The target is a NodS family protein from Sphingomonadaceae.

Target sequence: MRFRCAGGTLTSMLARHCCQLLAADVSETALKRARNRCHALPNVDFATMQFPRQAPSASGFDLVVLSEVAYYWDDADINRAADWLAGLQSNSVILLVHYILETDYPQTGDEAVEKLLSALGDNVRQCRGDRHEKYRLDLWLKN

Starting antibody Fv, each chain numbered sequentially: VH: DVQLQESGPSLVKPSQTLSLTCSVTGDSGTNGAISWIRKFPGNRLEYMGFVLRLGTTKYNPSLKSRISITRDTSKNQYYLDLNSVTTEDTATYYCANYKLYYWGQGTLVTVSA VL: DIVLTQSPATLSVTPGNSVSLSCRASQSISDNLHWYQQKSHESPRLLIKYASTLMSGIPSRFSGSGSGTDFTLSINSVETEDFGMYFCQQERNSSRTFGGGTKLEIK

Computed backbone of the complex, before any changes:
Amino acid sequence: MRFRCAGGTLTSMLARHCCQLLAADVSETALKRARNRCHALPNVDFATMQFPRQAPSASGFDLVVLSEVAYYWDDADINRAADWLAGLQSNSVILLVHYILETDYPQTGDEAVEKLLSALGDNVRQCRGDRHEKYRLDLWLKN
Amino acid sequence: DVQLQESGPSLVKPSQTLSLTCSVTGDSGTNGAISWIRKFPGNRLEYMGFVLRLGTTKYNPSLKSRISITRDTSKNQYYLDLNSVTTEDTATYYCANYKLYYWGQGTLVTVSA
Amino acid sequence: DIVLTQSPATLSVTPGNSVSLSCRASQSISDNLHWYQQKSHESPRLLIKYASTLMSGIPSRFSGSGSGTDFTLSINSVETEDFGMYFCQQERNSSRTFGGGTKLEIK
Repeated sequence: MRFRCAGGTLTSMLARHCCQLLAADVSETALKRARNRCHALPNVDFATMQFPRQAPSASGFDLVVLSEVAYYWDDADINRAADWLAGLQSNSVILLVHYILETDYPQTGDEAVEKLLSALGDNVRQCRGDRHEKYRLDLWLKN
Repeated sequence: DVQLQESGPSLVKPSQTLSLTCSVTGDSGTNGAISWIRKFPGNRLEYMGFVLRLGTTKYNPSLKSRISITRDTSKNQYYLDLNSVTTEDTATYYCANYKLYYWGQGTLVTVSA
Repeated sequence: DIVLTQSPATLSVTPGNSVSLSCRASQSISDNLHWYQQKSHESPRLLIKYASTLMSGIPSRFSGSGSGTDFTLSINSVETEDFGMYFCQQERNSSRTFGGGTKLEIK
């Protein structure tokens, strides 16, 4: 599962490594562009949703990609996202990619990711964390 | 199961520092992140602040100059220090996980000369 | 910041009857409101998260409703173990506040 599609470049790259990929965004315009970029990829489906307020059942996914979403969330939405991720099956992979410099959003990428990790408690374990000048990558496994 | 247990003195004199420990036992729940809450006489609850899994803290602005929340993750213990207490700080103090799903039993601290 | 006003302050009820407890926020908090029960000499217990989601292990006679500024906790057919304090709590706006509580007592 991937949240926030932008122009579909990351979605097309991920599709090569998945049997099935659901790409979701709140923007129909972004989804239309992502569909156009991915039109030759038969394993990619698209849906309009406002995660975490709207979400499919977690039980069908073994990889979730949270790219550039968490710093839009207030504390309650961070907790909703944690509740949803806690419903993933054991050993599901959670990949997080977030810009970490100053933003106009409710919180920074670092704050949002740390709050999400704290809200998940022992439902996840950290496997990898890479920090670059402008972004962070976090890889977690569902326990 | 997660169990949280507050401990510390039950009586503190005005102007001293109130120091409490939250000990976490069991398999899970807090994993490095906890909240402190207090209940005053008269049943008013006040959220005091938190420490997150990687060590970031945030405090209630009304307490900001007086409060410190720290931890020792090797002991799975979390600490509350409240400086310069007055009788108005008399309350039952609770620790809880970050999301407030699991609470300790609470410990009554009386501030009195 | 966001003030939560609970009413009534005290509610007297005969077991078997139904009650509703009110929580009003000073500004919109969407559905970011949680309900706790606290009995004498016990810790607070989370009953309902996000205005209406019943926590696991909480009896189905408890329910929550509301969004925005007006929220209600309902107890259908109050049982003797339900007496105690009830608090609402919000966590929007990066800080957490509690309402003043409603005492549920036997009539």

All structures and binding outcomes here are computed rather than measured.

## Variant 1

Q: Do heavy p.Ser28Gln, heavy p.Leu52Val and light p.Tyr50Arg improve interface complementarity?

A: No, predicted binding worsens sharply, so the starting design remains the template. There, heavy Ser28 hydrogen-bonds to target Asp122, heavy Leu52 rests against target Glu114, Lys115 and Ser118, and light Tyr50 against target Ala76 and Arg80. The variant cannot be placed reliably, and this comparison singles out no replacement.

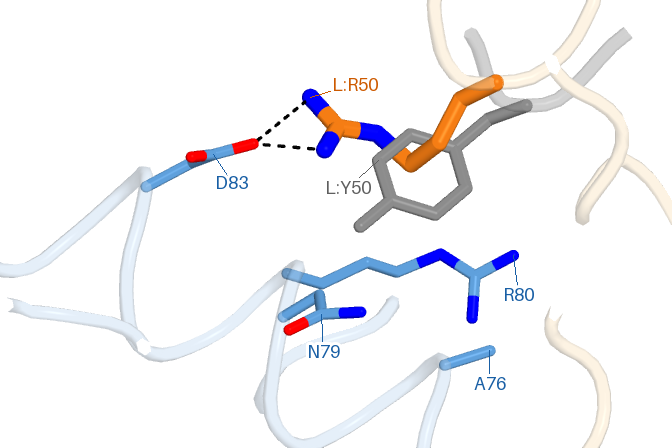
Light p.Tyr50Arg near target Ala76, Asn79, Arg80 and Asp83, with the old side chain gray, the new one orange and target residues blue. Throughout, dashed lines are the polar contacts of just the one model drawn; the description keeps to bonds found in a majority of the models.

## Variant 2

Q: Would one anticipate heavy p.Leu52Val alone to bind less well than the template?

A: Yes, much weaker binding is predicted, with no dependable pose. Shorter and branched near the backbone, valine may fit poorly where this CDR-H2 leucine meets the target helix. This replacement alone could account for the previous loss.

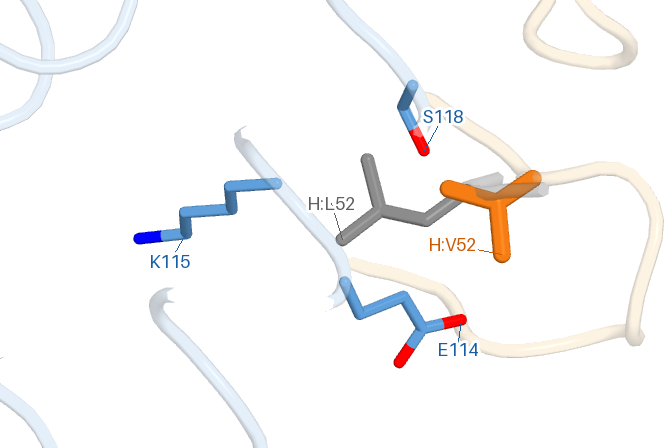
Heavy p.Leu52Val, overlaid on the template's pose, near target Glu114, Lys115 and Ser118.

## Variant 3

Q: What's the verdict on heavy p.Leu54Lys?

A: Unfavourable, with far weaker predicted binding. In CDR-H2, Leu54 lies against target Glu114 and Leu117, and its backbone hydrogen-bonds to Glu114. Lysine might seem a natural partner for glutamate, but no reliable pose emerges; perhaps its long, charged side chain is hard to accommodate.

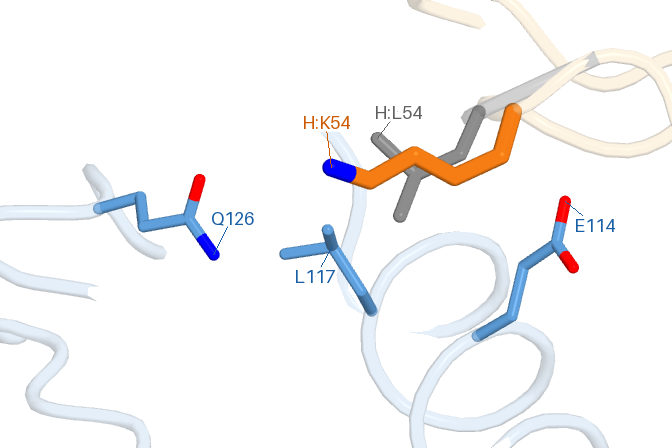
Heavy p.Leu54Lys near target Glu114, Leu117 and Gln126.

## Variant 4

Q: Identify the impact of heavy p.Asp27Pro on binding strength.

A: Predicted strength is essentially unaffected, and the template stays. Both aspartate and proline only graze target Asp122, suggesting that this CDR-H1 position contributes little.

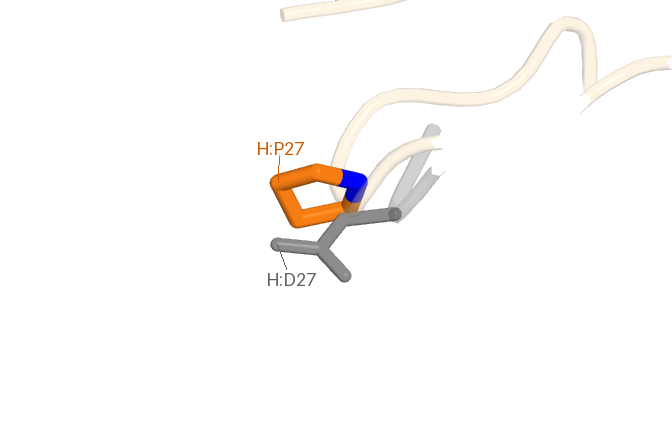
Heavy p.Asp27Pro, with no target residue close enough to draw.

## Variant 5

Q: Would heavy p.Asn31Tyr, heavy p.Lys99Val and light p.Arg92Tyr together outcompete the template?

A: No, the variant is predicted to lose badly, and its placement is uncertain. In the template, heavy Asn31 touches target Gly121, light Arg92 has no stable contact, and heavy Lys99 in CDR-H3 forms a salt bridge with target Asp83. Valine cannot form that bridge, a plausible but unisolated cause.

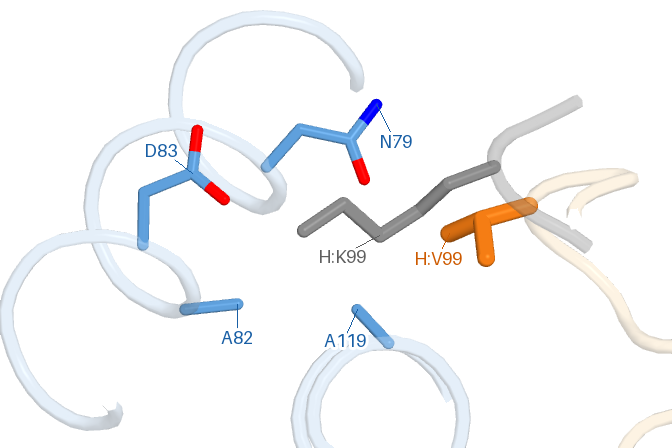
Heavy p.Lys99Val near target Asn79, Ala82, Asp83 and Ala119.

## Variant 6

Q: Is heavy p.Leu54Asn worth pursuing for binding?

A: Yes, it is predicted to bind better and becomes the template. Asparagine still touches target Glu114 but gives up the backbone hydrogen bond and the contact with target Leu117. Heavy Thr56 also loses its bonds to Glu114. These losses do not explain the gain, though a compact, neutral polar residue may suit this spot better than leucine or lysine.

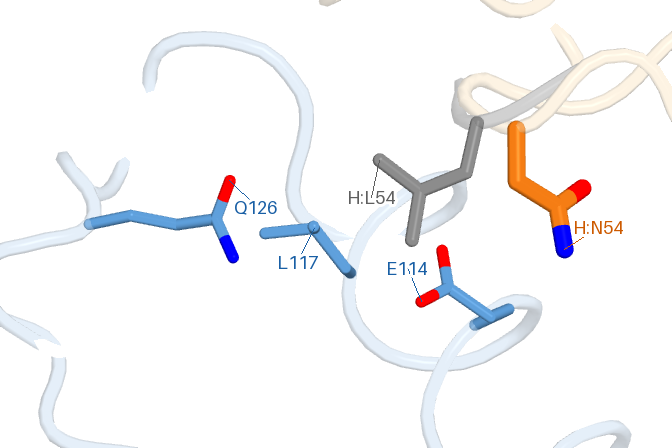
Heavy p.Leu54Asn near target Glu114, Leu117 and Gln126.

## Variant 7

Q: Do heavy p.Gly29Asp, heavy p.Asn31Ser and light p.Asn32Asp improve interface complementarity?

A: Yes, predicted binding improves, and all three enter the template. In CDR-L1, Asp32 trades a hydrogen bond to target Arg80 for salt bridges with target Arg53 and Arg80, although target Asp74 and Asp77 lie close. Heavy position 29 still only brushes target Asp122, and heavy Ser31 loses asparagine's hydrogen bond to target Gly121.

Elsewhere, heavy Arg53 gains backbone partners in target Leu117 and Gly121, while heavy Ser28, light Tyr50 and light Glu91 each lose a hydrogen bond. No single replacement can be credited.

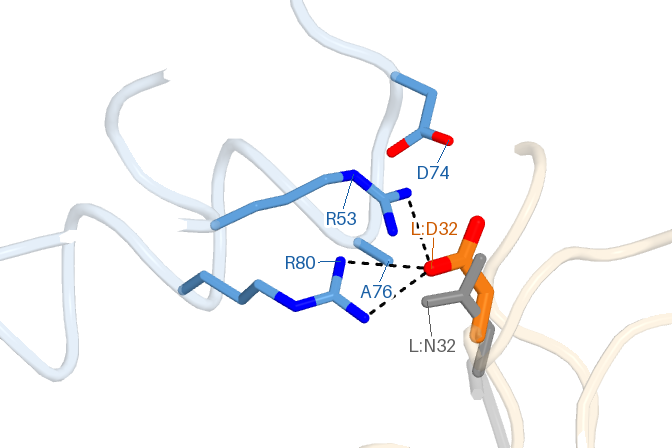
Light p.Asn32Asp near target Arg53, Asp74, Ala76 and Arg80.

## Variant 8

Q: Would one anticipate light p.Arg92Gln to bind less well than the template?

A: No, comparable binding is predicted, and the arginine stays. In CDR-L3 it now forms a salt bridge with target Asp74 but sits near the like-charged target Arg53. Glutamine drops both interactions, touches Asp74 and makes a backbone hydrogen bond with target Asp75. The gains and losses may cancel.

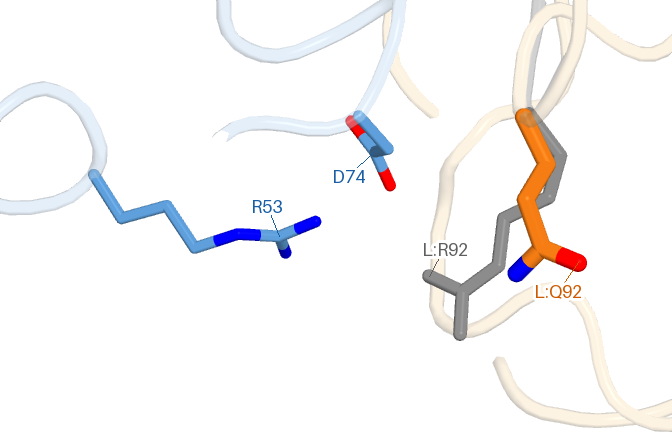
Light p.Arg92Gln near target Arg53 and Asp74.

## Variant 9

Q: What's the verdict on heavy p.Tyr98Gly, light p.Glu91Gln and light p.Ser94Asn?

A: Unfavourable: predicted binding falls steeply, without a trustworthy pose. In the template, heavy Tyr98 covers target Lys115, Ser118 and Ala119, light Glu91 contacts target Asp75 and Ala76, and light Ser94 hydrogen-bonds to target Asp75 and Lys115. Removing the aromatic ring could leave a gap, but the light replacements may also contribute.

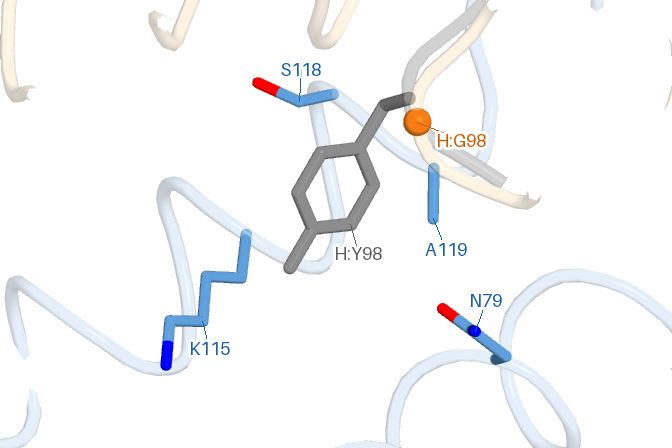
Heavy p.Tyr98Gly, overlaid on the template's pose, near target Asn79, Lys115, Ser118 and Ala119.

## Variant 10

Q: Identify the impact of heavy p.Leu52Ala on binding strength.

A: Predicted strength decreases, so leucine stays. Alanine no longer reaches target Glu114 and Lys115 and only skims Ser118, while neighbouring heavy Arg53 loses contacts with target Leu117 and Ser118. Valine caused a larger drop in an earlier template, so shape probably matters as well as size.

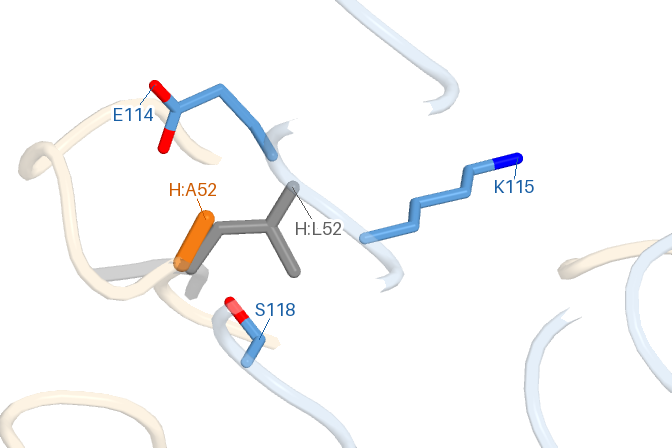
Heavy p.Leu52Ala near target Glu114, Lys115 and Ser118.

## Variant 11

Q: Would light p.Ser30Val, p.Asp31Phe and p.Arg92Ile together outcompete the template?

A: No, the variant is expected to lose by a wide margin, and no credible pose is found. Light Ser30 hydrogen-bonds to target Arg53, light Asp31 pairs with target Arg53 and Arg80, and light Arg92 with target Asp74. Hydrophobic side chains cannot supply these bonds and probably suit this charged patch poorly.

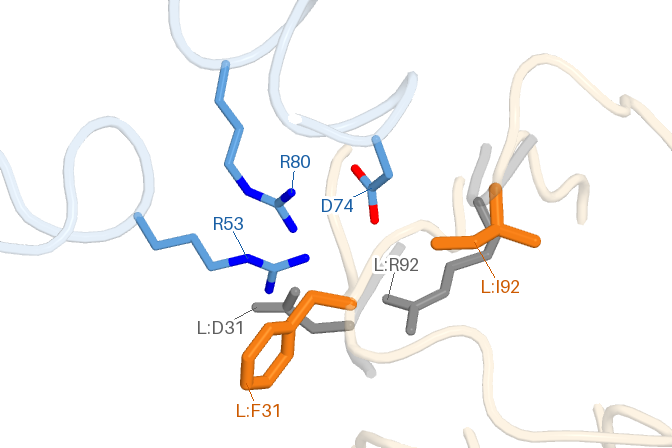
Light p.Asp31Phe and p.Arg92Ile, overlaid on the template's pose, near target Arg53, Asp74 and Arg80.

## Variant 12

Q: Is light p.Glu91Pro worth pursuing for binding?

A: Yes, better binding is predicted, making this the template. Proline keeps the backbone hydrogen bond to target Ala76 but loses glutamate's packing against target Asp75 and Ala76. Heavy Ser31 and Tyr101 gain contacts, and light Tyr50 shifts from target Asn79 and Asp83 toward Ala76. Proline may help by stiffening CDR-L3 or removing a negative charge near Asp75.

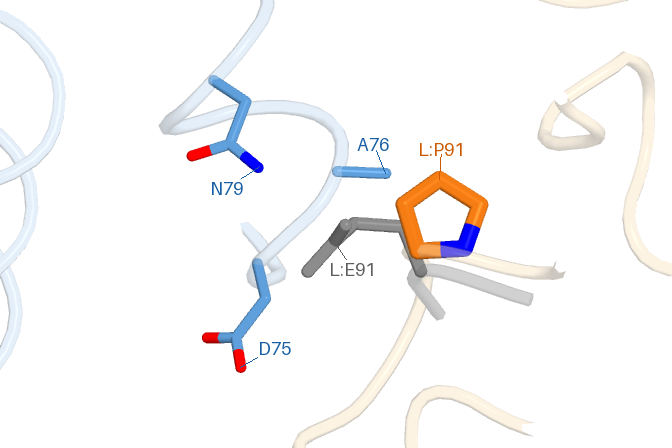
Light p.Glu91Pro near target Asp75, Ala76 and Asn79.

## Variant 13

Q: Does light p.Asp32Asn improve interface complementarity?

A: No, predicted binding is about the same, and aspartate is retained. Restoring asparagine exchanges the salt bridges to target Arg53 and Arg80 for a hydrogen bond to Arg80, but also removes the like-charge clash with target Asp74. The charge therefore seems dispensable in this template.

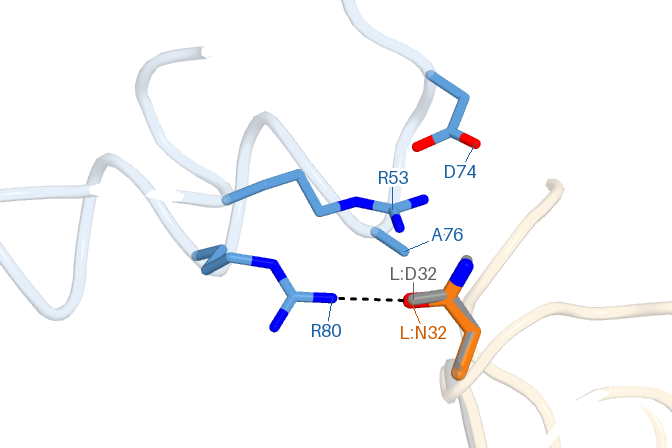
Light p.Asp32Asn near target Arg53, Asp74, Ala76 and Arg80.

## Variant 14

Q: Would one anticipate heavy p.Ser31Gly to bind less well than the template?

A: No, similar binding is predicted, and serine stays. It now touches target Gly121 and hydrogen-bonds to the backbone of target Asp122, whereas glycine hardly reaches either. These loop contacts appear to add little.

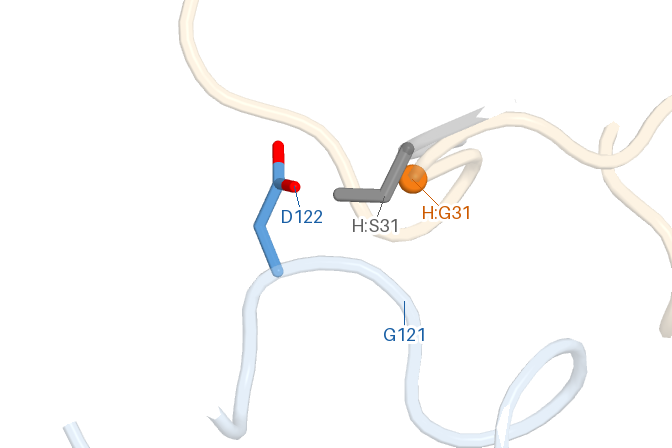
Heavy p.Ser31Gly near target Gly121 and Asp122.

## Variant 15

Q: What's the verdict on heavy p.Ser31Ile, light p.Asp31Ile and light p.Arg92Glu?

A: Unfavourable, with much weaker predicted binding and an unresolved pose. Light Ile31 cannot keep the salt bridges to target Arg53 and Arg80, light Glu92 could repel target Asp74, and heavy Ile31 might crowd the target loop at Gly121. Their separate effects are unknown.

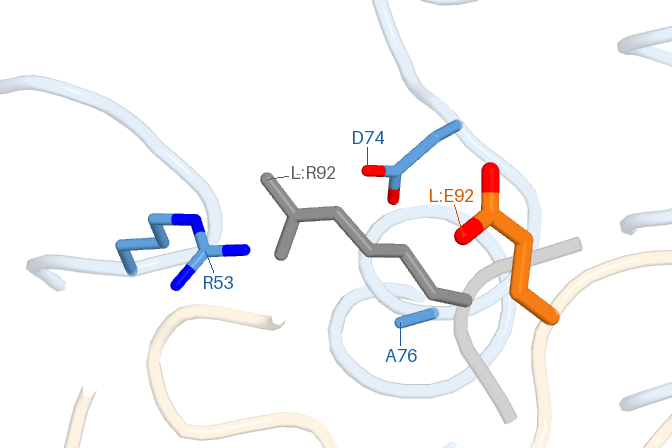
Light p.Arg92Glu, overlaid on the template's pose, near target Arg53, Asp74 and Ala76.

## The resulting design

Variant 12 is best overall, carrying heavy p.Gly29Asp, p.Asn31Ser and p.Leu54Asn with light p.Asn32Asp and p.Glu91Pro. It is predicted to bind far better than the start, with a confidently modelled interface.

Final sequence: VH: DVQLQESGPSLVKPSQTLSLTCSVTGDSDTSGAISWIRKFPGNRLEYMGFVLRNGTTKYNPSLKSRISITRDTSKNQYYLDLNSVTTEDTATYYCANYKLYYWGQGTLVTVSA VL: DIVLTQSPATLSVTPGNSVSLSCRASQSISDDLHWYQQKSHESPRLLIKYASTLMSGIPSRFSGSGSGTDFTLSINSVETEDFGMYFCQQPRNSSRTFGGGTKLEIK

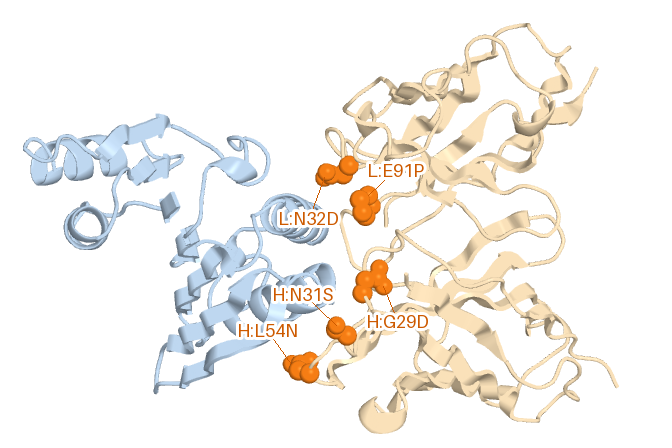
The final complex, with the target pale blue, the binder pale orange and side chains that differ from the start as orange spheres.

Along the target helix spanning Glu114 to Ala119, the predictions favor leucine at heavy 52 over valine or alanine, and asparagine at heavy 54 over leucine and especially lysine. Heavy Arg53 and aromatic Tyr98 also contact this helix.

Against the target's Ala76 to Asp83 helix and nearby Arg53, they favor proline at light 91 and appear to favor complementary charges: heavy Lys99 and light Lys49 at target Asp83, and light Asp31 between the target's arginines. Those charges are never tested singly.

Heavy 27 accepts proline, heavy 31 glycine, light 32 asparagine and light 92 glutamine. The predictions argue against shrinking heavy Leu52 and, from combined replacements only, against stripping heavy Tyr98 or making the salt-bridging positions hydrophobic.